Q: The target is UPF0234 protein HED60_12130. Everything said here about binding, structures and outcomes alike, is computed, not observed at the bench.
Target sequence: MPSFDIVSKIEPHELENALNNTRKAIMQRYDFRGSPVEITHDAKANTLSITAADKMKSEAVKEILQQQAVKRGLDLKVLKFDEAEPAAGTAYRRTVHIQQGIPQDVAKNIVKQIKESKIKVQASIQGEEVRVNGKKIDDLQSVIQMLKADDKIGVPLQFVNMKS
Starting binder, the first parent sequence: DSDLDKFLKLIEDNFEPKTAKKYKKYIKRVVKKKGLSEDILDIEMSSKAGSAIFRDKNGKIKYVILVAN

A model of the two together, with the target as the first chain:
């Protein structure tokens, strides 16, 4: 039966490269003189923590990270930046959530949209992915085009493993 | 000598004396407070800035410390 998978993947080495380039970019900036920066990456939790000496530097680190992520081909939707919050002294700390996979609420919404489209396909949530089955490849393509046109989906989607 | 000792030495050799003293104290405090391994994954150093990538003692979290001269 024809099928494909909907996924939201981050290549770990591209994220690591973006983080390393952010580190190097900060090191080259004179405006960080006297301003220590700490960056924590918890790969299991998919979070970053950024501590900067003040609010202005916290925003600068965010902007640098966004620029470096784009240069590595990462979709900025995968980086969810919390507000920077006061920390010790004048320092500010910011948590960044790294979105790997399709969150369950997003997956449920995708399945709901497919069902409401009346396109003759079946959709099921499989872990952090959504599988779509149908008798006609044209119906599968219609689903793909509908989801690509939806700018309200809060994570980037890739459509993979097309089988006839 | 630990990789931390190497990083602190590089800071002393490459930074202005007052700045080096300040950052050596700061780095030692952060390593202790956050429970970081003294084995460093990567060191970057220049006359302008230094950084090191640590792991926490459980080996799960990467912790980057950046200081500027």
């Amino acid at each position: 039966m024809p099928s494909f998978d909907i996924v939201s993947k981050i290549e770990p080495h591209e994220l690591e490269n973006a983080l390393n380039n952010t580190r190097k970019a900060i090191m080259q900036r004179y405006d960080f003189r006297g301003s220590p920066v700490e960056i924590t990456h918890d790969a299991k939790a998919n979070t970053l923590s950024i501590t900067a000496a003040d609010k202005m530097k916290s925003e600068a680190v965010k902007e640098i990270l966004q620029q470096q992520a784009v240069k590595r081909g990462l979709d900025l939707k995968v980086l969810k930046f919390d507000e920077a919050e006061p920390a010790a002294g004048t320092a500010y700390r910011r948590t960044v959530h790294i979105q790997q996979g399709i969150p369950q609420d997003v997956a449920k919404n995708i399945v709901k949209q497919i069902k409401e489209s009346k396109i003759k396909v079946q959709a099921s949530i499989q872990g952090e992915e959504v599988r779509v089955n149908g008798k006609k490849i044209d119906d599968l393509q219609s689903v793909i085009q509908m989801l690509k046109a939806d700018d309200k989906i809060g994570v980037p989607l890739q459509f993979v493993n097309m089988k006839s | 000598d630990s990789d931390l000792d190497k990083f602190l030495k590089l800071i002393e050799d490459n930074f202005e004396p007052k700045t080096a003293k300040k950052y050596k104290k700061y780095i030692k405090r952060v390593v202790k407070k956050k429970g970081l391994s003294e084995d460093i994954l990567d060191i970057e150093m220049s006359s302008k800035a230094g950084s090191a990538i640590f792991r926490d003692k459980n080996g799960k979290i990467k912790y980057v410390i950046l200081v500027a001269n």
Step one makes two changes to the binder: Y26F on its second helix and Y63W on its third strand. Tighter or looser binding after Y26F/Y63W?

A: Much looser, by prediction, and the parent sequence stays. In the parent, binder Y26 packs on target P36 and hydrogen-bonds to target E38, while Y63 hydrogen-bonds to the same E38 and lies against T40. The variant has no confidently placed interface. Both changes remove a tyrosine hydroxyl near E38, which may be the cost, though the step can't say which one matters more.

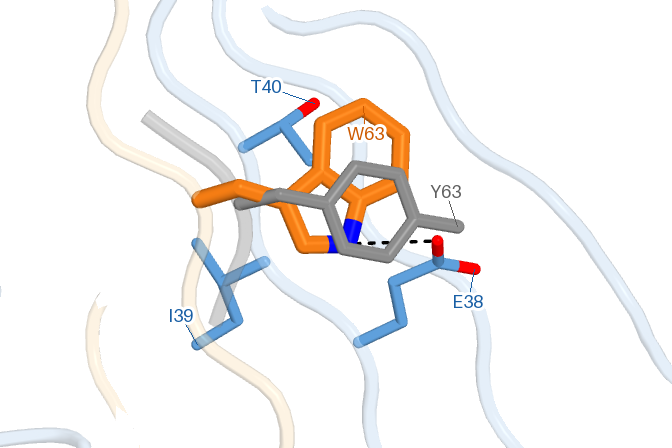
Close-up of Y63W, with the old side chain gray, the new one orange and target residues E38, I39 and T40 blue. Here and below, any dashes link polar atoms that lie close in one sampled model; some don't hold up in repeat predictions, and the text doesn't count them.

Q: Step two pairs Y26K with N69Q, in the binder's C-terminal loop. Tell me whether the Y26K/N69Q variant gains or loses affinity for the target.

A: It is predicted to lose a great deal, so the parent sequence is kept. Lysine could in principle pair with the acidic E38, but it has no aromatic ring to set against P36, a likely weakness. N69 holds target R33 through its backbone, a contact that doesn't depend directly on its side chain. The model finds no reliable pose, and the two changes can't be separated.

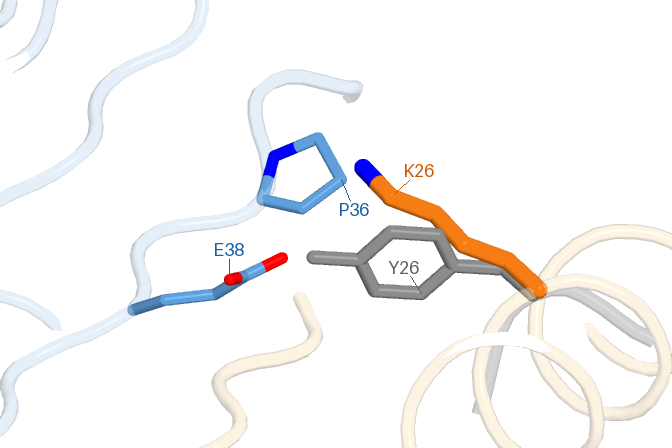
Close-up of Y26K, the variant laid onto the earlier design's pose, with target residues P36 and E38.

Q: Step three is A52N, on the binder's second strand. For binding to the target, is the A52N variant an upgrade or a downgrade?

A: A downgrade, and a large one in the predictions; the parent sequence stands. A52 makes only marginal contact with target R23, so there is little interaction to lose. Asparagine is bulkier and more polar, which may not suit this spot, but the contacts don't explain so large a drop. The variant's placement can't be trusted.

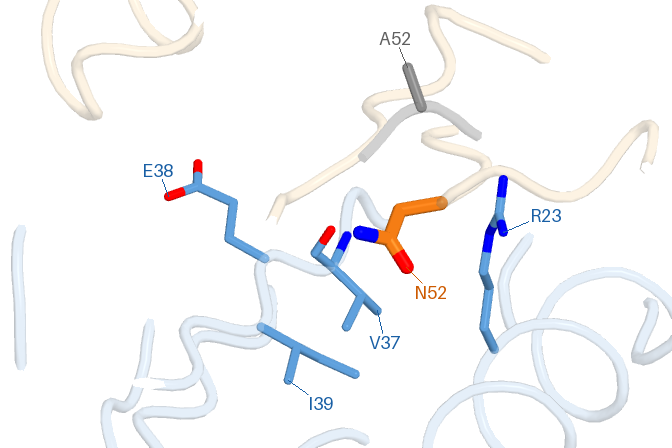
Close-up of A52N, the variant laid onto the earlier design's pose, with target residues R23, V37, E38 and I39.

Q: Step four is E44R, on the binder's first strand, where E44 lies against target R23 and M27. Tighter or looser binding after E44R?

A: Neither, really: predicted binding is about the same, and the parent sequence is retained. R44 still covers R23 and M27 and reaches K24 as well, but that puts two positive charges close together. Extra contact and charge repulsion may roughly cancel.

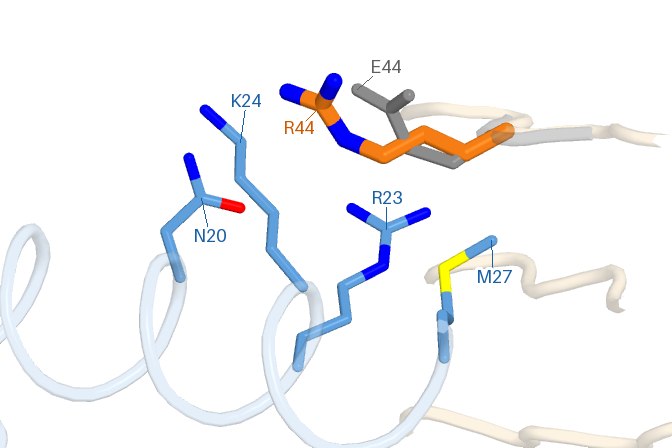
Close-up of E44R, with target residues N20, R23, K24 and M27.

Q: Step five joins K24M, on the second helix, with N58D, in a loop. Tell me whether the K24M/N58D variant gains or loses affinity for the target.

A: It gains predicted affinity, and both changes carry forward in a new parent sequence. Neither position has a steady target contact before or after, so the interface doesn't explain the gain. Nor can it be assigned to one change or the other.

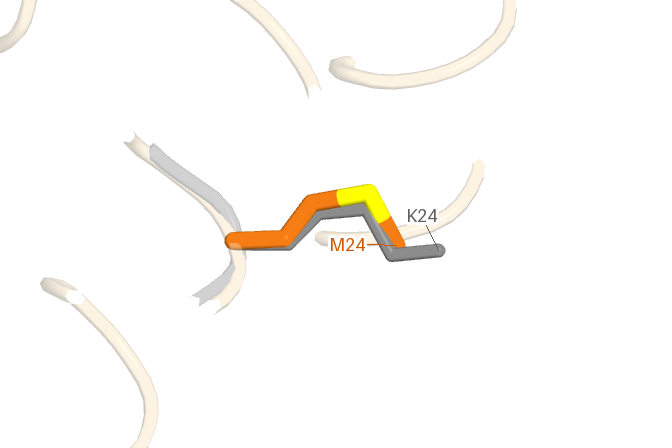
Close-up of K24M, with no target residue close enough to be drawn.

Q: Step six makes A52R on the second strand and A68Q near the C-terminus, where A68 packs on target R33. For binding to the target, is the A52R/A68Q variant an upgrade or a downgrade?

A: A severe downgrade, as modelled, so the parent sequence doesn't move. No dependable interface remains. Arginine puts a long, charged side chain where a small alanine sits beside R23, and like charges there could hurt. The share owed to A68Q is unknown.

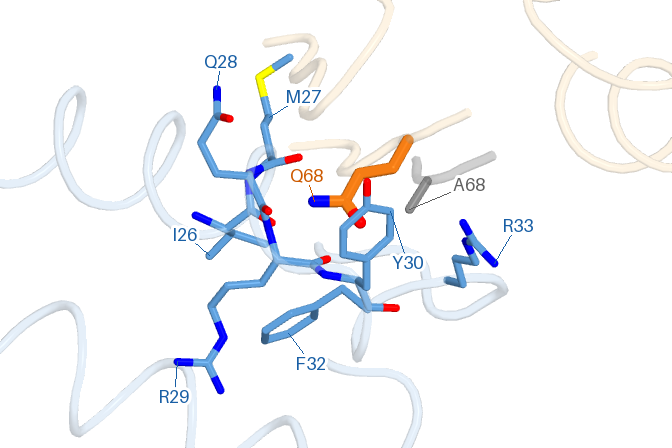
Close-up of A68Q, the variant laid onto the earlier design's pose, with target residues I26, M27, Q28, R29, Y30, F32 and R33.

Q: Step seven brings E44R back, now with L66F on the third strand. L66 packs on target R23, I26, M27 and V37, and its backbone pairs with V37. Tighter or looser binding after E44R/L66F?

A: Looser, in the predictions, and the parent sequence remains. F66 keeps R23 and M27 but gives up I26 and V37, and its backbone now pairs with I39. R44 loses its steady contacts, and binder S51 drops its hydrogen bond to R23. The larger phenylalanine may not fit the leucine's place, but the pair was tested together.

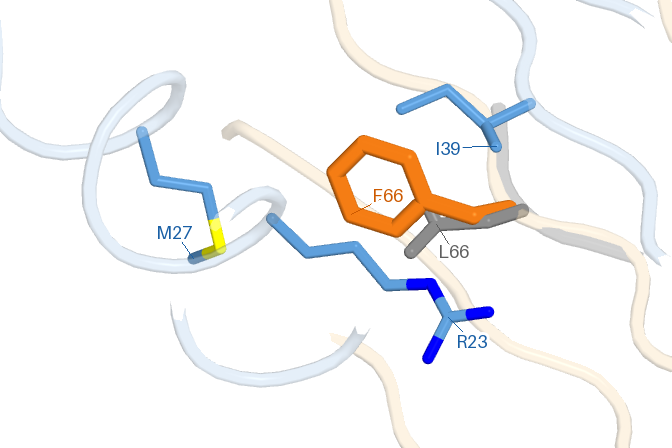
Close-up of L66F, the old binder laid onto the new pose, with target residues R23, M27 and I39.

Q: Step eight is I53Y, on the second strand, where I53 packs on target R23. Tell me whether the I53Y variant gains or loses affinity for the target.

A: It loses much of it, according to the model, and the parent sequence is unchanged. An aromatic ring could in principle stack on an arginine, yet no confident arrangement emerges. Tyrosine's extra bulk is a plausible reason.

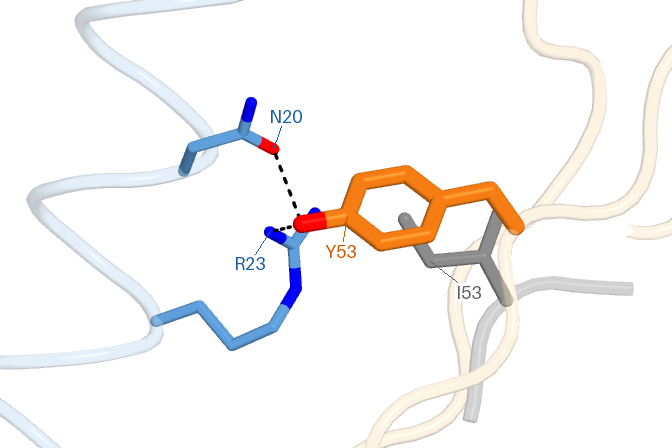
Close-up of I53Y, with target residues N20 and R23.

Q: Step nine is V64S, on the third strand. V64 packs on target R23 and I39 and pairs with I39 through its backbone. For binding to the target, is the V64S variant an upgrade or a downgrade?

A: A downgrade in predicted binding; the parent sequence holds. S64 keeps the backbone pairing and adds a hydrogen bond to R23, but no longer packs on I39. Nearby, binder D42 loses its salt bridge with R23. Swapping a greasy side chain for a small polar one probably costs more than the new bond returns.

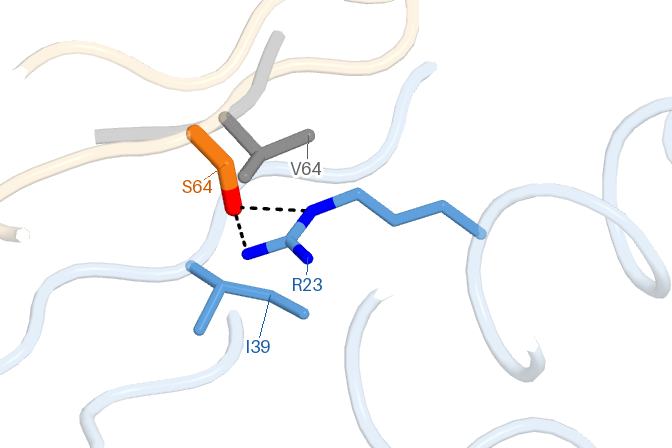
Close-up of V64S, with target residues R23 and I39.

Q: Step ten is K62R, on the third strand. K62 forms a salt bridge with target E16 and a backbone pairing with H41. Tighter or looser binding after K62R?

A: Tighter, by prediction, and R62 enters the parent sequence. The backbone pairing with H41 persists, but the salt bridge with E16 is no longer seen. Arginine keeps the positive charge; beyond that, the contacts don't account for the improvement.

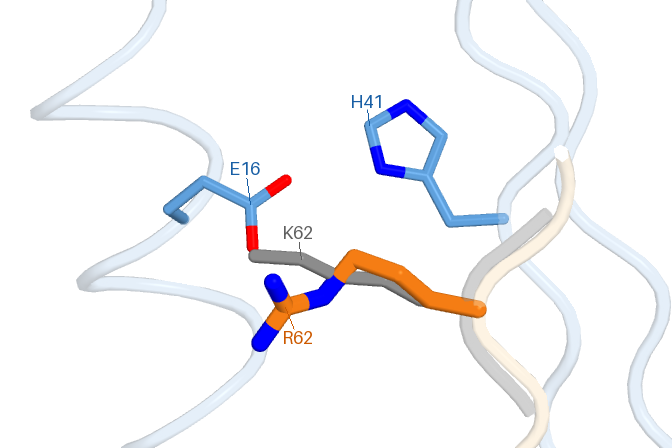
Close-up of K62R, with target residues E16 and H41.

Q: Step eleven combines I53V, on the second strand, with R62I, on the third. Tell me whether the I53V/R62I variant gains or loses affinity for the target.

A: It loses affinity heavily in the computed ranking, so the parent sequence stays. I53V only trims a side chain that packs on R23, whereas R62I removes a positive charge near an acidic part of the target. The second looks the more disruptive, but that is a guess: the changes came together, and the pose is unreliable.

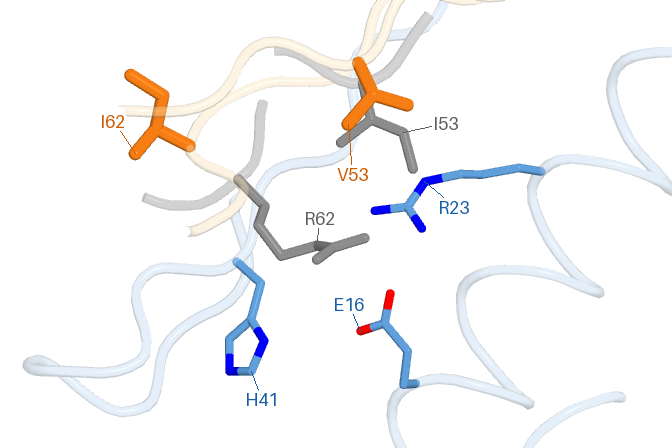
Close-up of R62I and I53V, with target residues E16, R23 and H41.

Q: Step twelve is K34F, on the second helix, where K34 sits near target R93, another positive charge. For binding to the target, is the K34F variant an upgrade or a downgrade?

A: A downgrade, predicted to be large; the parent sequence is kept. Removing a like charge might look helpful, but the variant has no well-defined interface. K34's one listed contact doesn't explain why phenylalanine fares so badly.

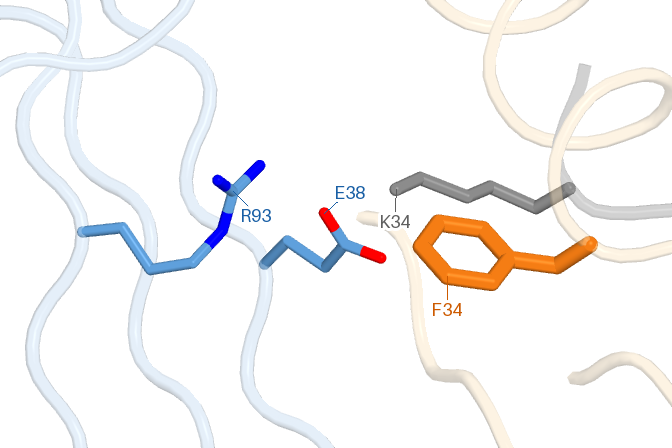
Close-up of K34F, with target residues E38 and R93.

Q: Step thirteen is Y63D, on the third strand, where Y63 hydrogen-bonds to target E38 and packs on E38 and T40. Tighter or looser binding after Y63D?

A: Looser, as modelled, and the parent sequence survives. D63 gains a hydrogen bond to T40 but sets a negative charge beside the negative E38, a likely penalty. Binder K34 now bridges to E38, while Y26 loses its hydrogen bond there.

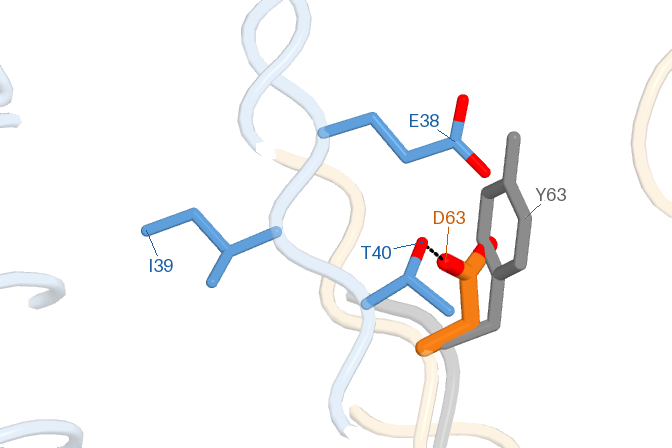
Close-up of Y63D, with target residues E38, I39 and T40.

Q: Step fourteen is R62G, at the third-strand position that pairs with target H41 through its backbone. Tell me whether the R62G variant gains or loses affinity for the target.

A: It loses a great deal of predicted affinity, and the parent sequence keeps R62. Glycine still has a backbone that could pair, but it has no side chain and makes a strand more flexible, which may be why no confident pose appears.

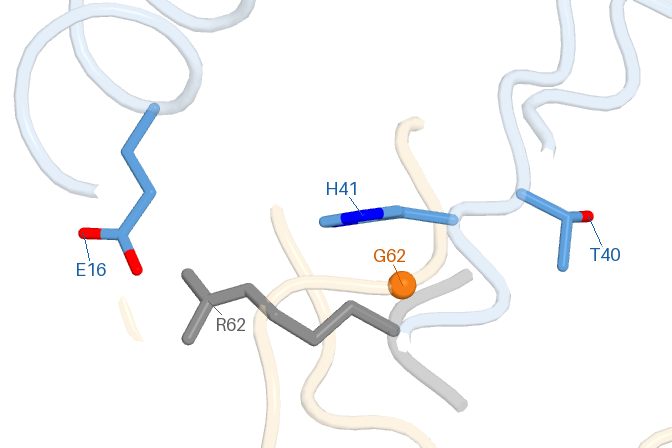
Close-up of R62G, with target residues E16, T40 and H41.

Q: Step fifteen is I53E, on the second strand, facing target R23. For binding to the target, is the I53E variant an upgrade or a downgrade?

A: A downgrade, the predictions say, so I53 stays in the parent sequence. E53 does form a salt bridge with R23, but isoleucine's packing there goes, and binder E44 and L66 lose contacts with R23 and M27 respectively. The new charge pair apparently doesn't repay the lost packing.

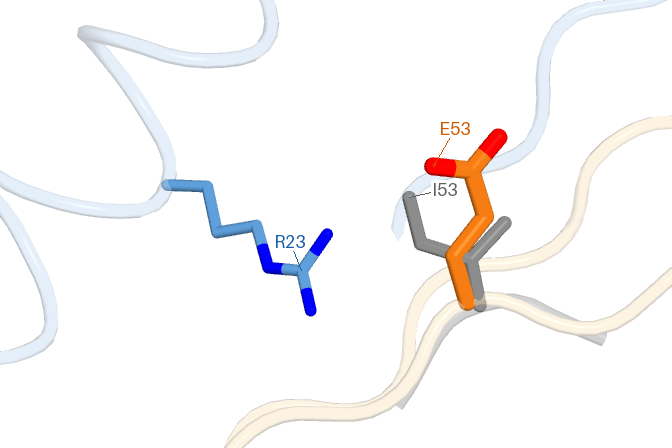
Close-up of I53E, with target residue R23.

Q: Step sixteen is I61L, on the third strand, where I61 packs on target T40 and D42. Tighter or looser binding after I61L?

A: Tighter, in the model, and L61 joins the parent sequence. The whole pose shifts. L61 now pairs with H41 through its backbone, K22 hydrogen-bonds to the backbone of G34, and Y23 reaches S35. Some contacts go, including E44 on R23. The two side chains are equally greasy and differ only in shape, so the gain may come from the new pose.

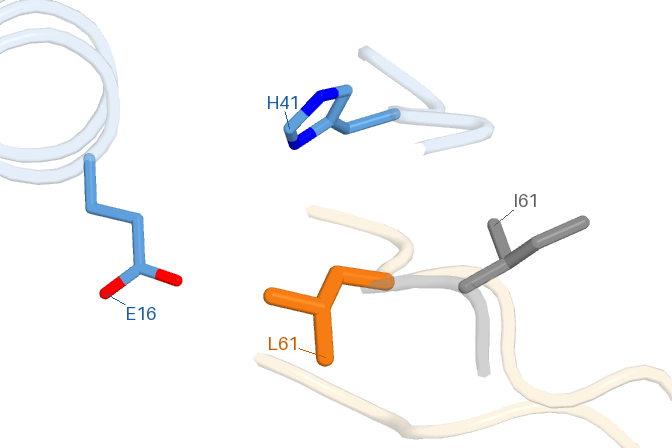
Close-up of I61L, the old binder laid onto the new pose, with target residues E16 and H41.

Q: Step seventeen is D42E, on the first strand, where D42 forms a salt bridge with target R23. Tell me whether the D42E variant gains or loses affinity for the target.

A: It loses affinity, by a wide predicted margin, and the parent sequence stays. The salt bridge itself survives, but the pose moves: K22 loses its bond to G34's backbone, and Y23 its bond to S35's. Glutamate's extra length may be what disturbs the fit.

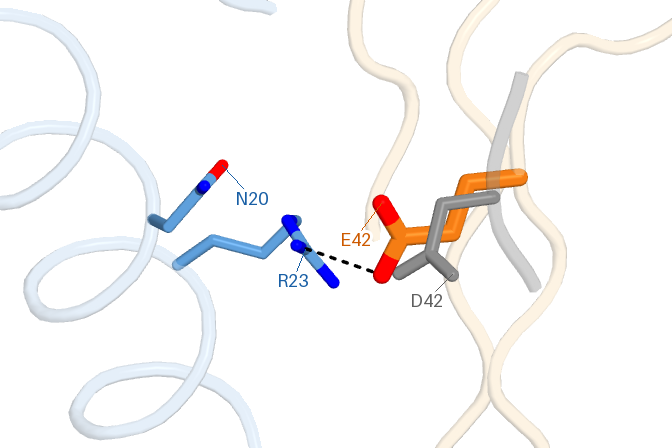
Close-up of D42E, with target residues N20 and R23.

Q: Step eighteen is V67E, at the end of the third strand. V67 packs on target F32 and R33 and pairs with G34 through its backbone. For binding to the target, is the V67E variant an upgrade or a downgrade?

A: A downgrade, computationally, and the parent sequence is retained. E67 still touches F32 and R33, but the backbone pairing with G34 disappears, as does Y23's hydrogen bond to G34's backbone. A charge beside the aromatic F32 is probably a poor trade for valine, even with R33 close by.

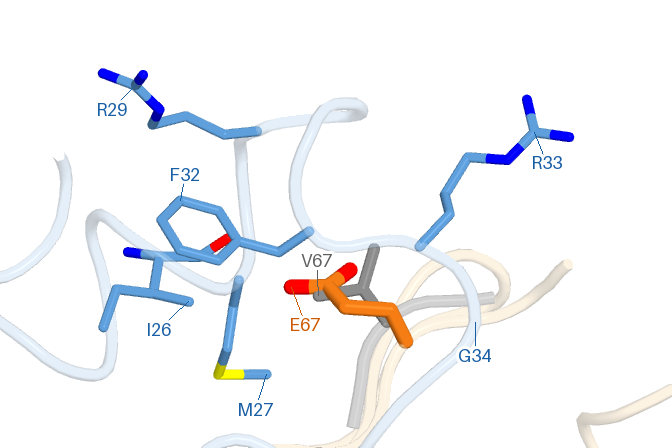
Close-up of V67E, with target residues I26, M27, R29, F32, R33 and G34.

Q: Step nineteen pairs K22G, on the second helix, with E44K, on the first strand. In the parent sequence, K22 bonds to G34's backbone and E44 bridges to target K24. Tighter or looser binding after K22G/E44K?

A: Neither, really; the predicted result is level, so the parent sequence remains. G22 has no steady contact, and K44 sits among the like charges of R23 and K24 while packing on both and on M27. New backbone hydrogen bonds from D42 and S51 to R23 may offset the losses.

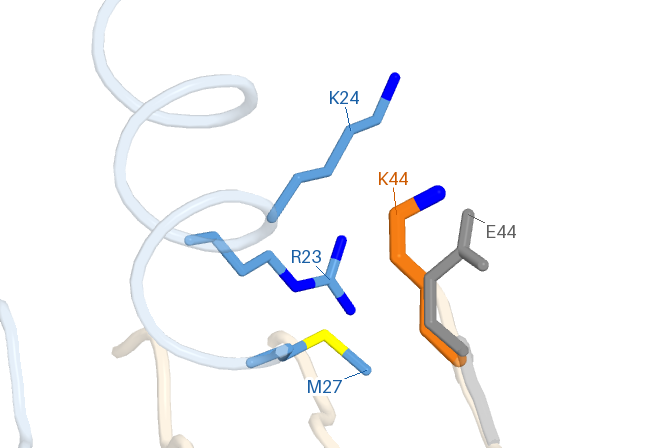
Close-up of E44K, with target residues R23, K24 and M27.

Q: Which sequence is best overall, then?

A: The one from step sixteen, predicted to bind far better than the start. It carries K24M, N58D, K62R and I61L.
Final binder: DSDLDKFLKLIEDNFEPKTAKKYMKYIKRVVKKKGLSEDILDIEMSSKAGSAIFRDKDGKLRYVILVAN

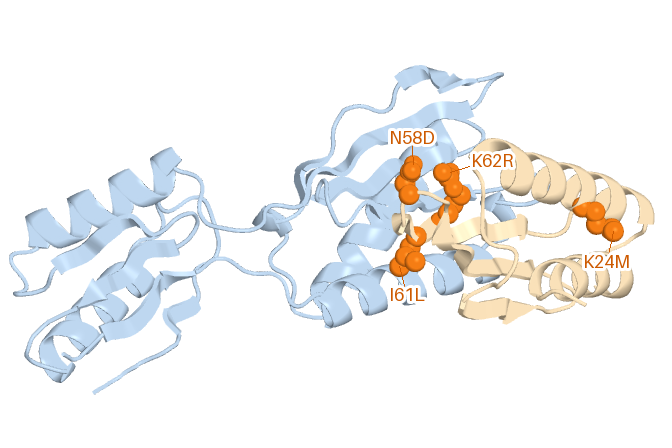
The whole final complex, target pale blue and binder pale orange, with the side chains that differ from the start as orange spheres.

Q: What does this target want from a binder?

A: The predictions favor a third strand that pairs along the target's edge from G34 to H41, with greasy side chains where it meets the helix around R23, I26 and M27. Leucine at 61 and valine at 67 do better than the alternatives tried, and serine at 64 did worse before the pose shifted. Position 62 favors arginine, which in the final pose bridges to E38; glycine fails there, and isoleucine fails in company with I53V.

Around R23, the predictions favor aspartate at 42, not the longer glutamate, and isoleucine at 53, not tyrosine or glutamate. Position 52 is best left small: asparagine fails alone, arginine alongside A68Q. Position 44 looks tolerant, though one of its level results came with K22G.

On the second helix, tyrosines at 23 and 26 serve the stretch from G34 to E38. Replacing Y26 fails twice, each time with a second change. Keep lysine at 34 rather than phenylalanine, and avoid negative charge near E38, as Y63D suggests. Finally, K24M/N58D helps without touching the target, so not every predicted gain can be read from the contacts.